# Tuning an antibody Fv against an SCP2 domain protein

The target is an SCP2 sterol-binding domain-containing protein from Actinomycetes, and the binder is an antibody Fv, numbered sequentially along each chain. Every effect reported here rests on a computed assessment of a predicted structure, with nothing measured.

Target sequence: MTTKPAADEMFRFIGSTFEAARSDEAILAKMKGLQGTMKVITTDPDGVLIIDMATQEAREGSAEEEADATLRMSTTAANLFWQGELNLLASMTRGLVRVQGKKSLIVRVLPIATKLFPLYVQTVTDAGREDLLVEKPSPASA

Starting design: VH: QVQLVQSGAEVKKPGASVKVSCETSGYISRSSYISWVRQAPGHGLEWMGWILLYNGDTNYAQKLQGRVTMTTDTSTSTAYMELRSLRSDDTAVYYCARNIDGFNADAYWGQGTLVTVSS VL: DIQMTQSPSSVSASVGDRVTITCRASQGIDFQLAWFQHKPGKAPKLLIYAALNLQSGVPSRFSGSGSGTDFTLTISSLQPEDFATYYCQQSYIPPYTFGQGTRLEIK

Predicted structure:
């Protein structure tokens, strides 16, 4: 049973996630020196996001904009990824996420992106959209 | 933070079965899996298969297909590997391993379980 | 199945040397390669994942490079504790095969 965010919700959630990341000294330190832009094209609903690694910002863009890497995926997959519930590299192999351009940029930034997952979850929660979050598995015994 | 603890060493006769347990701790996501890897004396590492912790989906090495079963018990956070119809060349140290979050790379390893198959 | 061929099979080197171990895949695997260190009596230890990324807690003298079919593990200044066997593993498509291993001996 999958709930989907609206396209403008995805932009706001991810944008707010990067705002929160810029306020976190440890995360900022890991992003220091990164360069390049990533374009994420989502479908169902359709949307385009531009992520600028040099400024640590995410904004709505257009499909025609240039970027160093372009990722194509469903909005459902994007929502799962930002919660830490999608293996991006495996999804690329299976064709669920398609990539054009500098794949090495994606590989190098992916470990840093995993530090953002709690910030995304908090942003979605703060927006009152817990219906978009995957139900967490029961924890292992203490 | 992620820890894997395996069951103890086993001695089996040819034709028997062995079932090794692997208790895992820490966060589990839809992409979390347990791999099973073995090393026979004098040999390199051999991938046996994996089991996806979220739904129990498996993938086995072809040479072991039909003899191996991997399962999970989510209530105890334990993965199991059963190898049937044991032969002397199944003597090995058996490891479970868990992938790093977001990647297909086994970052966390159990201590290993020696299985000796002898007549 | 994707075959992973390591080179060399063994190497002897002195403390402080730069050591390079290579791994070749029988088909393209993009960046989906990991490097492991394995010492007798211990579990394998992940060094490098996704070809390029250093695992937490691994010394910075270890590095990985390559993509596609040709991959390299480099130890920039060998230490006595680096005596071990090193394995690459692809995770592009199952079965997730290992290379045959490279045994590193310290003189």

In the starting model, heavy-chain Y27, R30 and N104 hydrogen-bond to a target loop at E85 and N87, while heavy-chain F103 lies against target L89, L110 and P111. The light chain covers helical surface around target L89 and T93 and from K103 to P111. Each mutant is compared with the baseline, the best design up to that point.

## 1. Light-chain F31G

F31 in CDR-L1 rests against target K103, S104 and V107. Replacing it with glycine is predicted to weaken binding greatly. The mutant has no reliable pose, probably because removing the ring takes away a broad contact with this helix.

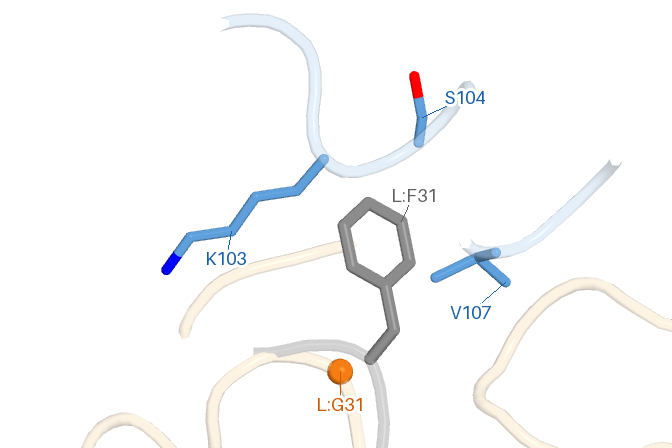
Light-chain F31G laid onto the baseline pose near target K103, S104 and V107, with the old side chain gray, the new residue orange and the target's residues blue. Dashes in these pictures mark polar contacts in a single prediction; the discussion ignores those that don't recur across predictions.

## 2. Heavy-chain F103Y

F103 in CDR-H3 sits on the nonpolar patch of target L89, L110 and P111. With tyrosine, the modelled interface deteriorates. The new residue hydrogen-bonds to the L110 backbone and leans on L110 and T114, but leaves L89 and P111. Accommodating the hydroxyl seems to cost more packing than the bond repays.

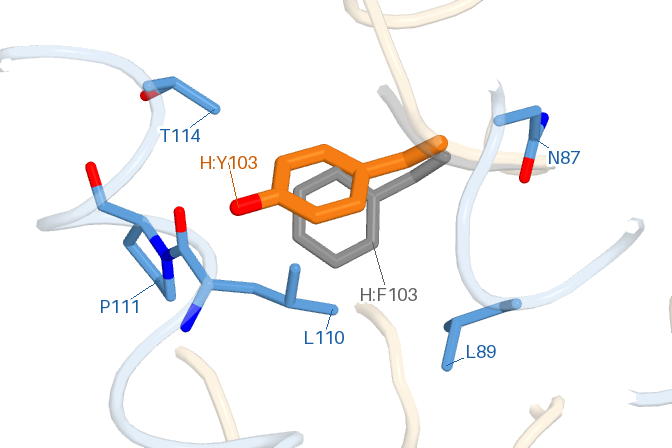
Heavy-chain F103Y with target N87, L89, L110, P111 and T114.

## 3. Heavy-chain D101R

D101, also in CDR-H3, only grazes target T114. Arginine here is predicted to strengthen binding, and this mutant becomes the baseline. R101 hydrogen-bonds to the backbone of target Q83 and lies against F117. Its length and hydrogen-bond donors probably let it use surface that aspartate cannot.

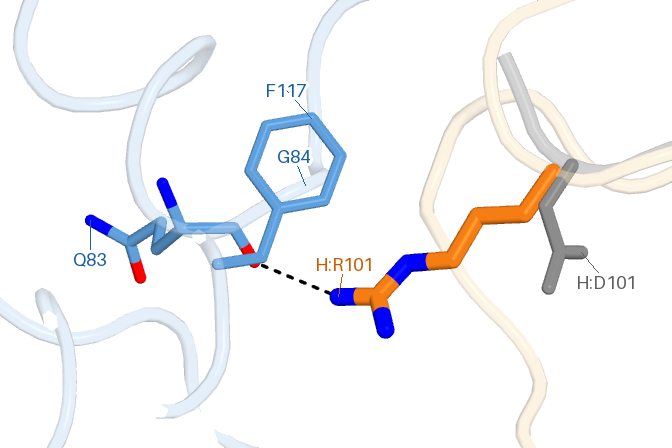
Heavy-chain D101R with target Q83, G84 and F117.

## 4. Light-chain Q32E

Q32 in CDR-L1 touches target L89 and hydrogen-bonds to both its backbone and T93. The modelled interface deteriorates with glutamate, which merely brushes L89, A90 and T93. A charge may be less comfortable than a neutral amide beside this largely nonpolar surface.

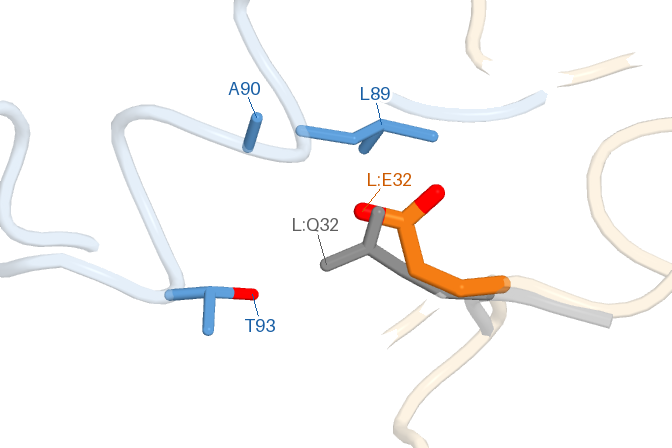
Light-chain Q32E with target L89, A90 and T93.

## 5. Light-chain Q32N

Asparagine shortens the same glutamine, the partner of target L89 and T93, while keeping its amide. Predicted binding is essentially unchanged, and the baseline stays. N32 makes only glancing contact with those residues, so the glutamine's hydrogen bonds appear dispensable.

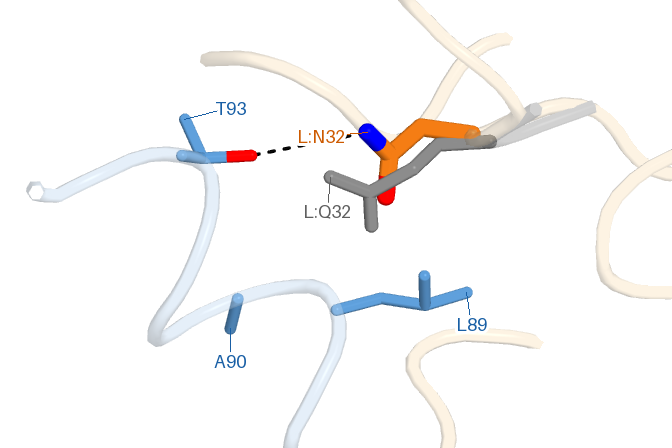
Light-chain Q32N with target L89, A90 and T93.

## 6. Heavy-chain R30I

R30 in CDR-H1 bonds to target E85 through its backbone and, in the current baseline, rests on V134. With isoleucine, the modelled interface holds about level, and the replacement is not kept. I30 retains the backbone bond and lies against E85 instead of V134. A main-chain bond needs no particular side chain, which may explain the tolerance.

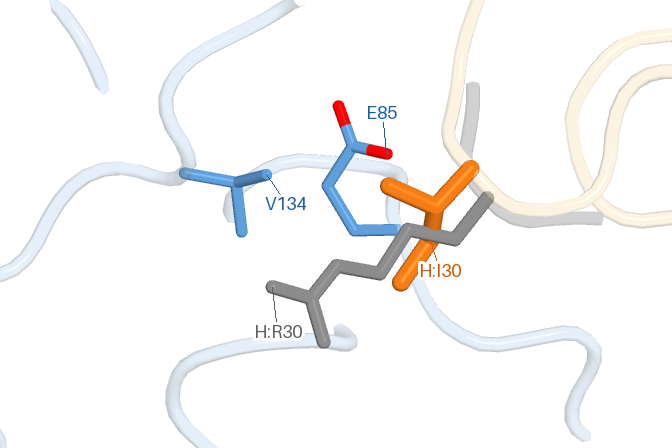
Heavy-chain R30I with target E85 and V134.

## 7. Light-chain Q32Y

This replacement puts an aromatic ring where glutamine meets target L89 and T93. It is predicted to weaken binding sharply, and the model cannot place the antibody with confidence. Tyrosine may be too bulky for the space beside the helix.

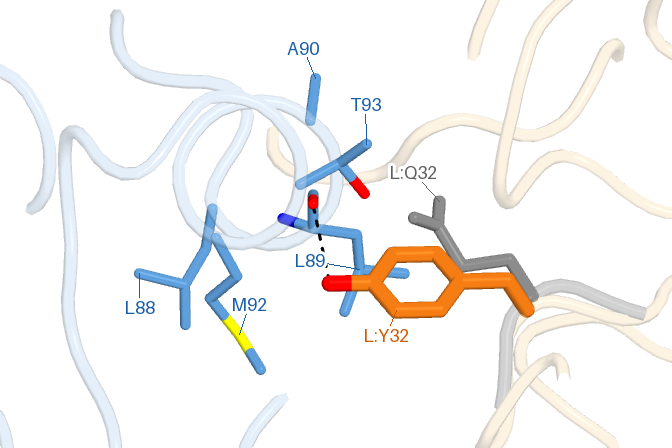
Light-chain Q32Y with target L88, L89, A90, M92 and T93.

## 8. Heavy-chain F103Y

Tyrosine again replaces the phenylalanine on target L89, L110 and P111, now alongside heavy-chain R101. The modelled interface deteriorates severely, leaving no dependable pose. Both tests suggest that a hydroxyl suits this patch poorly, although the contacts do not explain the larger penalty here.

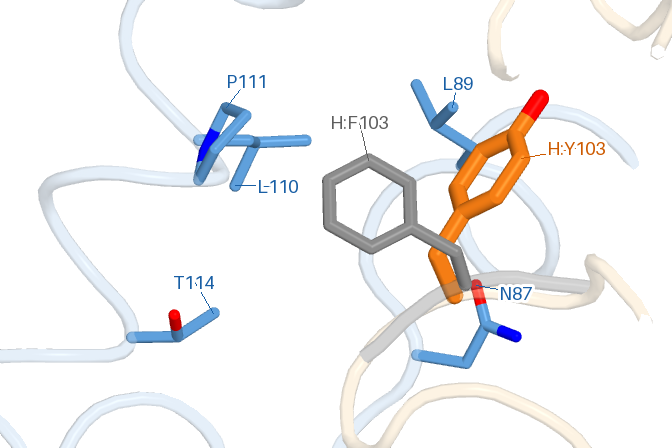
Heavy-chain F103Y laid onto the baseline pose near target N87, L89, L110, P111 and T114.

## 9. Light-chain F31W

Tryptophan enlarges the ring that covers target K103, S104 and V107. The mutant is predicted to weaken binding by a wide margin, and its placement is uncertain. Since glycine also fares badly, the site probably needs a side chain close to phenylalanine in size and shape.

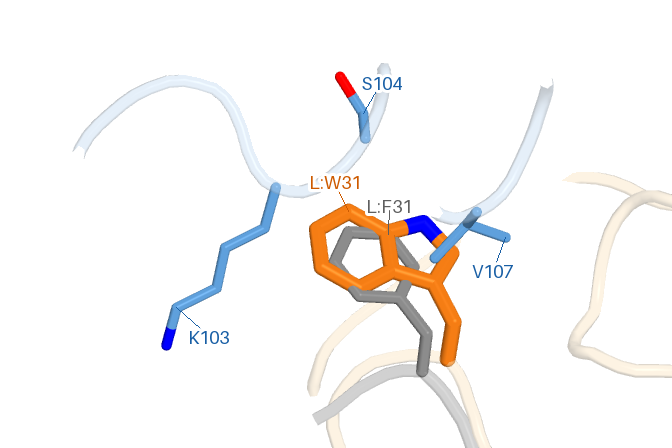
Light-chain F31W with target K103, S104 and V107.

## 10. Heavy-chain I100L

I100 in CDR-H3 has no persistent contact with the target. With leucine, the modelled interface improves, and the replacement joins D101R in the baseline. L100 has no persistent contact either, so contacts do not explain the gain. Different side-chain branching might help the loop settle.

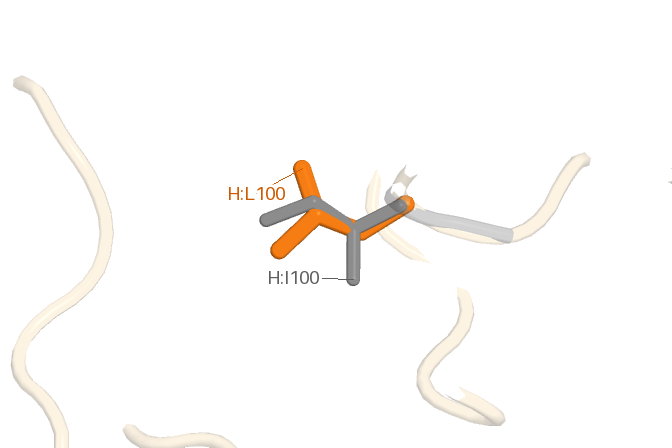
Heavy-chain I100L, with no target residue near enough to draw.

## 11. Light-chain Q32D

Aspartate offers a short, acidic alternative to the glutamine that bonds to target T93 and the L89 backbone. The replacement is predicted to weaken binding. D32 keeps a hydrogen bond to T93 but loses L89. Because similarly sized asparagine was tolerated, charge is a likelier cause than length.

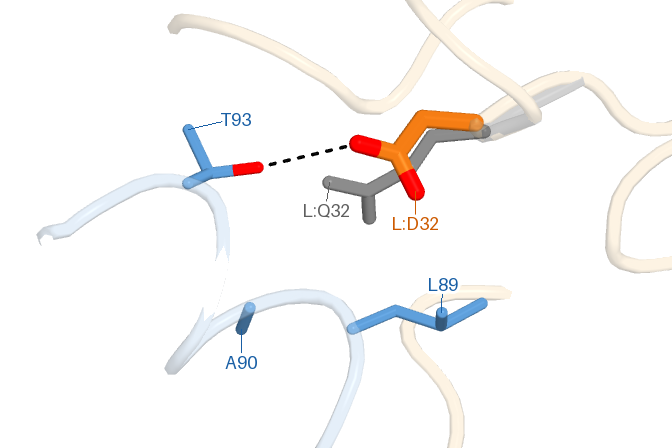
Light-chain Q32D with target L89, A90 and T93.

## 12. Light-chain L52E

L52 in CDR-L2 nestles against target V107 and R108. Glutamate makes the modelled interface deteriorate markedly. E52 only skims S104, V107 and R108, forming no salt bridge, and a new contact between heavy-chain S29 and target E85 does not compensate. Despite the nearby arginine, this spot appears to favor nonpolar packing.

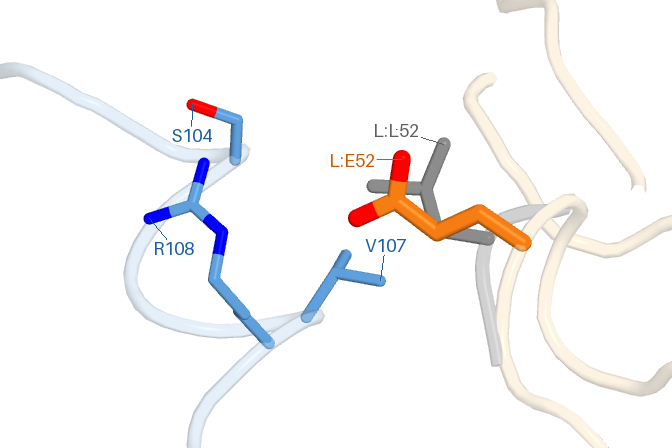
Light-chain L52E with target S104, V107 and R108.

## 13. Light-chain N53G

Next in CDR-L2, N53 hydrogen-bonds to the backbone of target V107 and touches P111. Glycine is predicted to weaken binding substantially. G53 holds no contact, heavy-chain F103 loses target P111, and light-chain L52 loses target R108. The asparagine thus seems to help seat the surrounding interface.

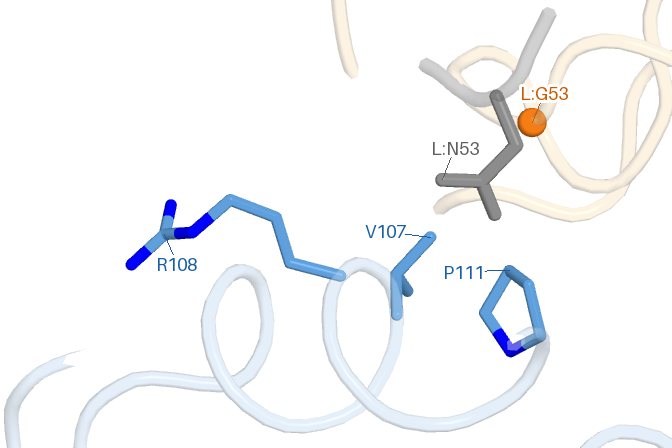
Light-chain N53G with target V107, R108 and P111.

## 14. Heavy-chain S31T

S31 in CDR-H1 makes only faint contact with target N87. Threonine is predicted to strengthen binding and is carried into the baseline. T31 presses against target L86 and N87, its extra methyl probably filling a small gap. The gain comes despite the loss of a salt bridge between light-chain D30 and target K103.

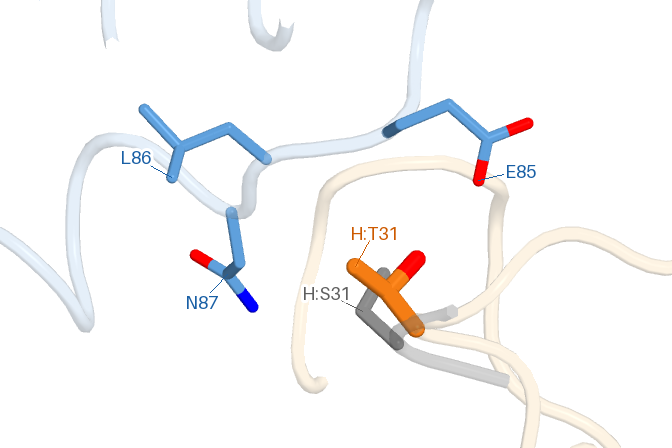
Heavy-chain S31T with target E85, L86 and N87.

## 15. Light-chain Q32E

Glutamate is tested on the updated baseline, where Q32 still touches target L89 and bonds to T93 but lacks its bond to the L89 backbone. The modelled interface stays about the same, so glutamine remains. E32 again just brushes L89, A90 and T93. Glutamine may now have less to lose, and any penalty for charge appears to depend on the rest of the design.

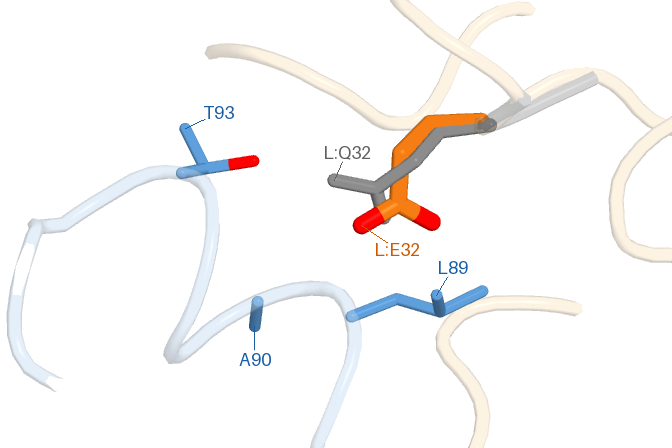
Light-chain Q32E with target L89, A90 and T93.

## 16. Heavy-chain Y27D

Y27 in CDR-H1 hydrogen-bonds to target E85. With aspartate, the modelled interface deteriorates steeply. D27 has no lasting contact, and the pose shifts. The short acid probably cannot replace tyrosine's reach or its hydrogen-bond donor, and it may repel the glutamate.

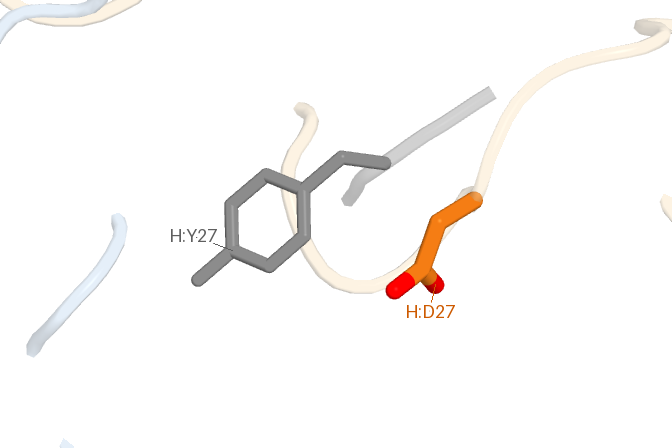
Heavy-chain Y27D with the old binder laid onto the new pose, and no target residue near enough to draw.

## 17. Light-chain N53F

Phenylalanine replaces the asparagine that bonds to the target V107 backbone and touches P111. This is predicted to weaken binding. F53 lies against V107, R108 and P111 but cannot make the hydrogen bond. Light-chain F31 loses target K103 and light-chain L52 loses V107, although heavy-chain Y27 gains packing on E85 and the light-chain D30 salt bridge returns. Packing appears to be only a partial substitute for the amide, consistent with glycine's larger penalty.

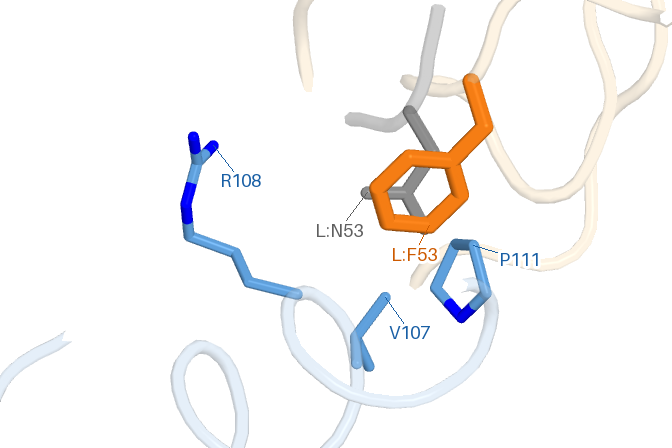
Light-chain N53F with target V107, R108 and P111.

## The final design

The best design carries heavy-chain D101R, I100L and S31T. Its modelled interface is confident and greatly improved over the start.

Final design: VH: QVQLVQSGAEVKKPGASVKVSCETSGYISRTSYISWVRQAPGHGLEWMGWILLYNGDTNYAQKLQGRVTMTTDTSTSTAYMELRSLRSDDTAVYYCARNLRGFNADAYWGQGTLVTVSS VL: DIQMTQSPSSVSASVGDRVTITCRASQGIDFQLAWFQHKPGKAPKLLIYAALNLQSGVPSRFSGSGSGTDFTLTISSLQPEDFATYYCQQSYIPPYTFGQGTRLEIK

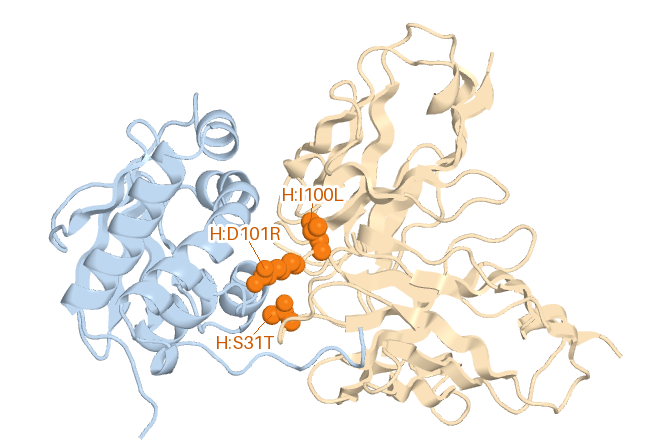
The whole final complex, with the target pale blue, the binder pale orange and the side chains that differ from the start as orange spheres.

## What this target wants

Along the target's Q83 to N87 stretch, the predictions favor hydrogen-bond donors with reach: heavy-chain Y27 for E85, and heavy-chain R101 for the Q83 backbone, with the arginine finally resting on G84. Heavy-chain T31 adds compact packing on L86 and N87. Behind these contacts, leucine is preferred to isoleucine at heavy-chain 100.

On the helices, they favor well-fitted nonpolar groups: heavy-chain F103 around L110 and P111, light-chain F31 on K103, S104 and V107, and light-chain L52 on V107 and R108. Light-chain N53 supplies an amide for the V107 backbone. Light-chain 32 accepts either neutral amide, and heavy-chain 30 accepts arginine or isoleucine.

The predictions argue against a hydroxyl on heavy-chain F103, glycine or tryptophan at light-chain 31, tyrosine at light-chain 32, and glycine or phenylalanine at light-chain 53. Acidic replacements are heavily penalized at heavy-chain 27 and light-chain 52, and are at best neutral at light-chain 32.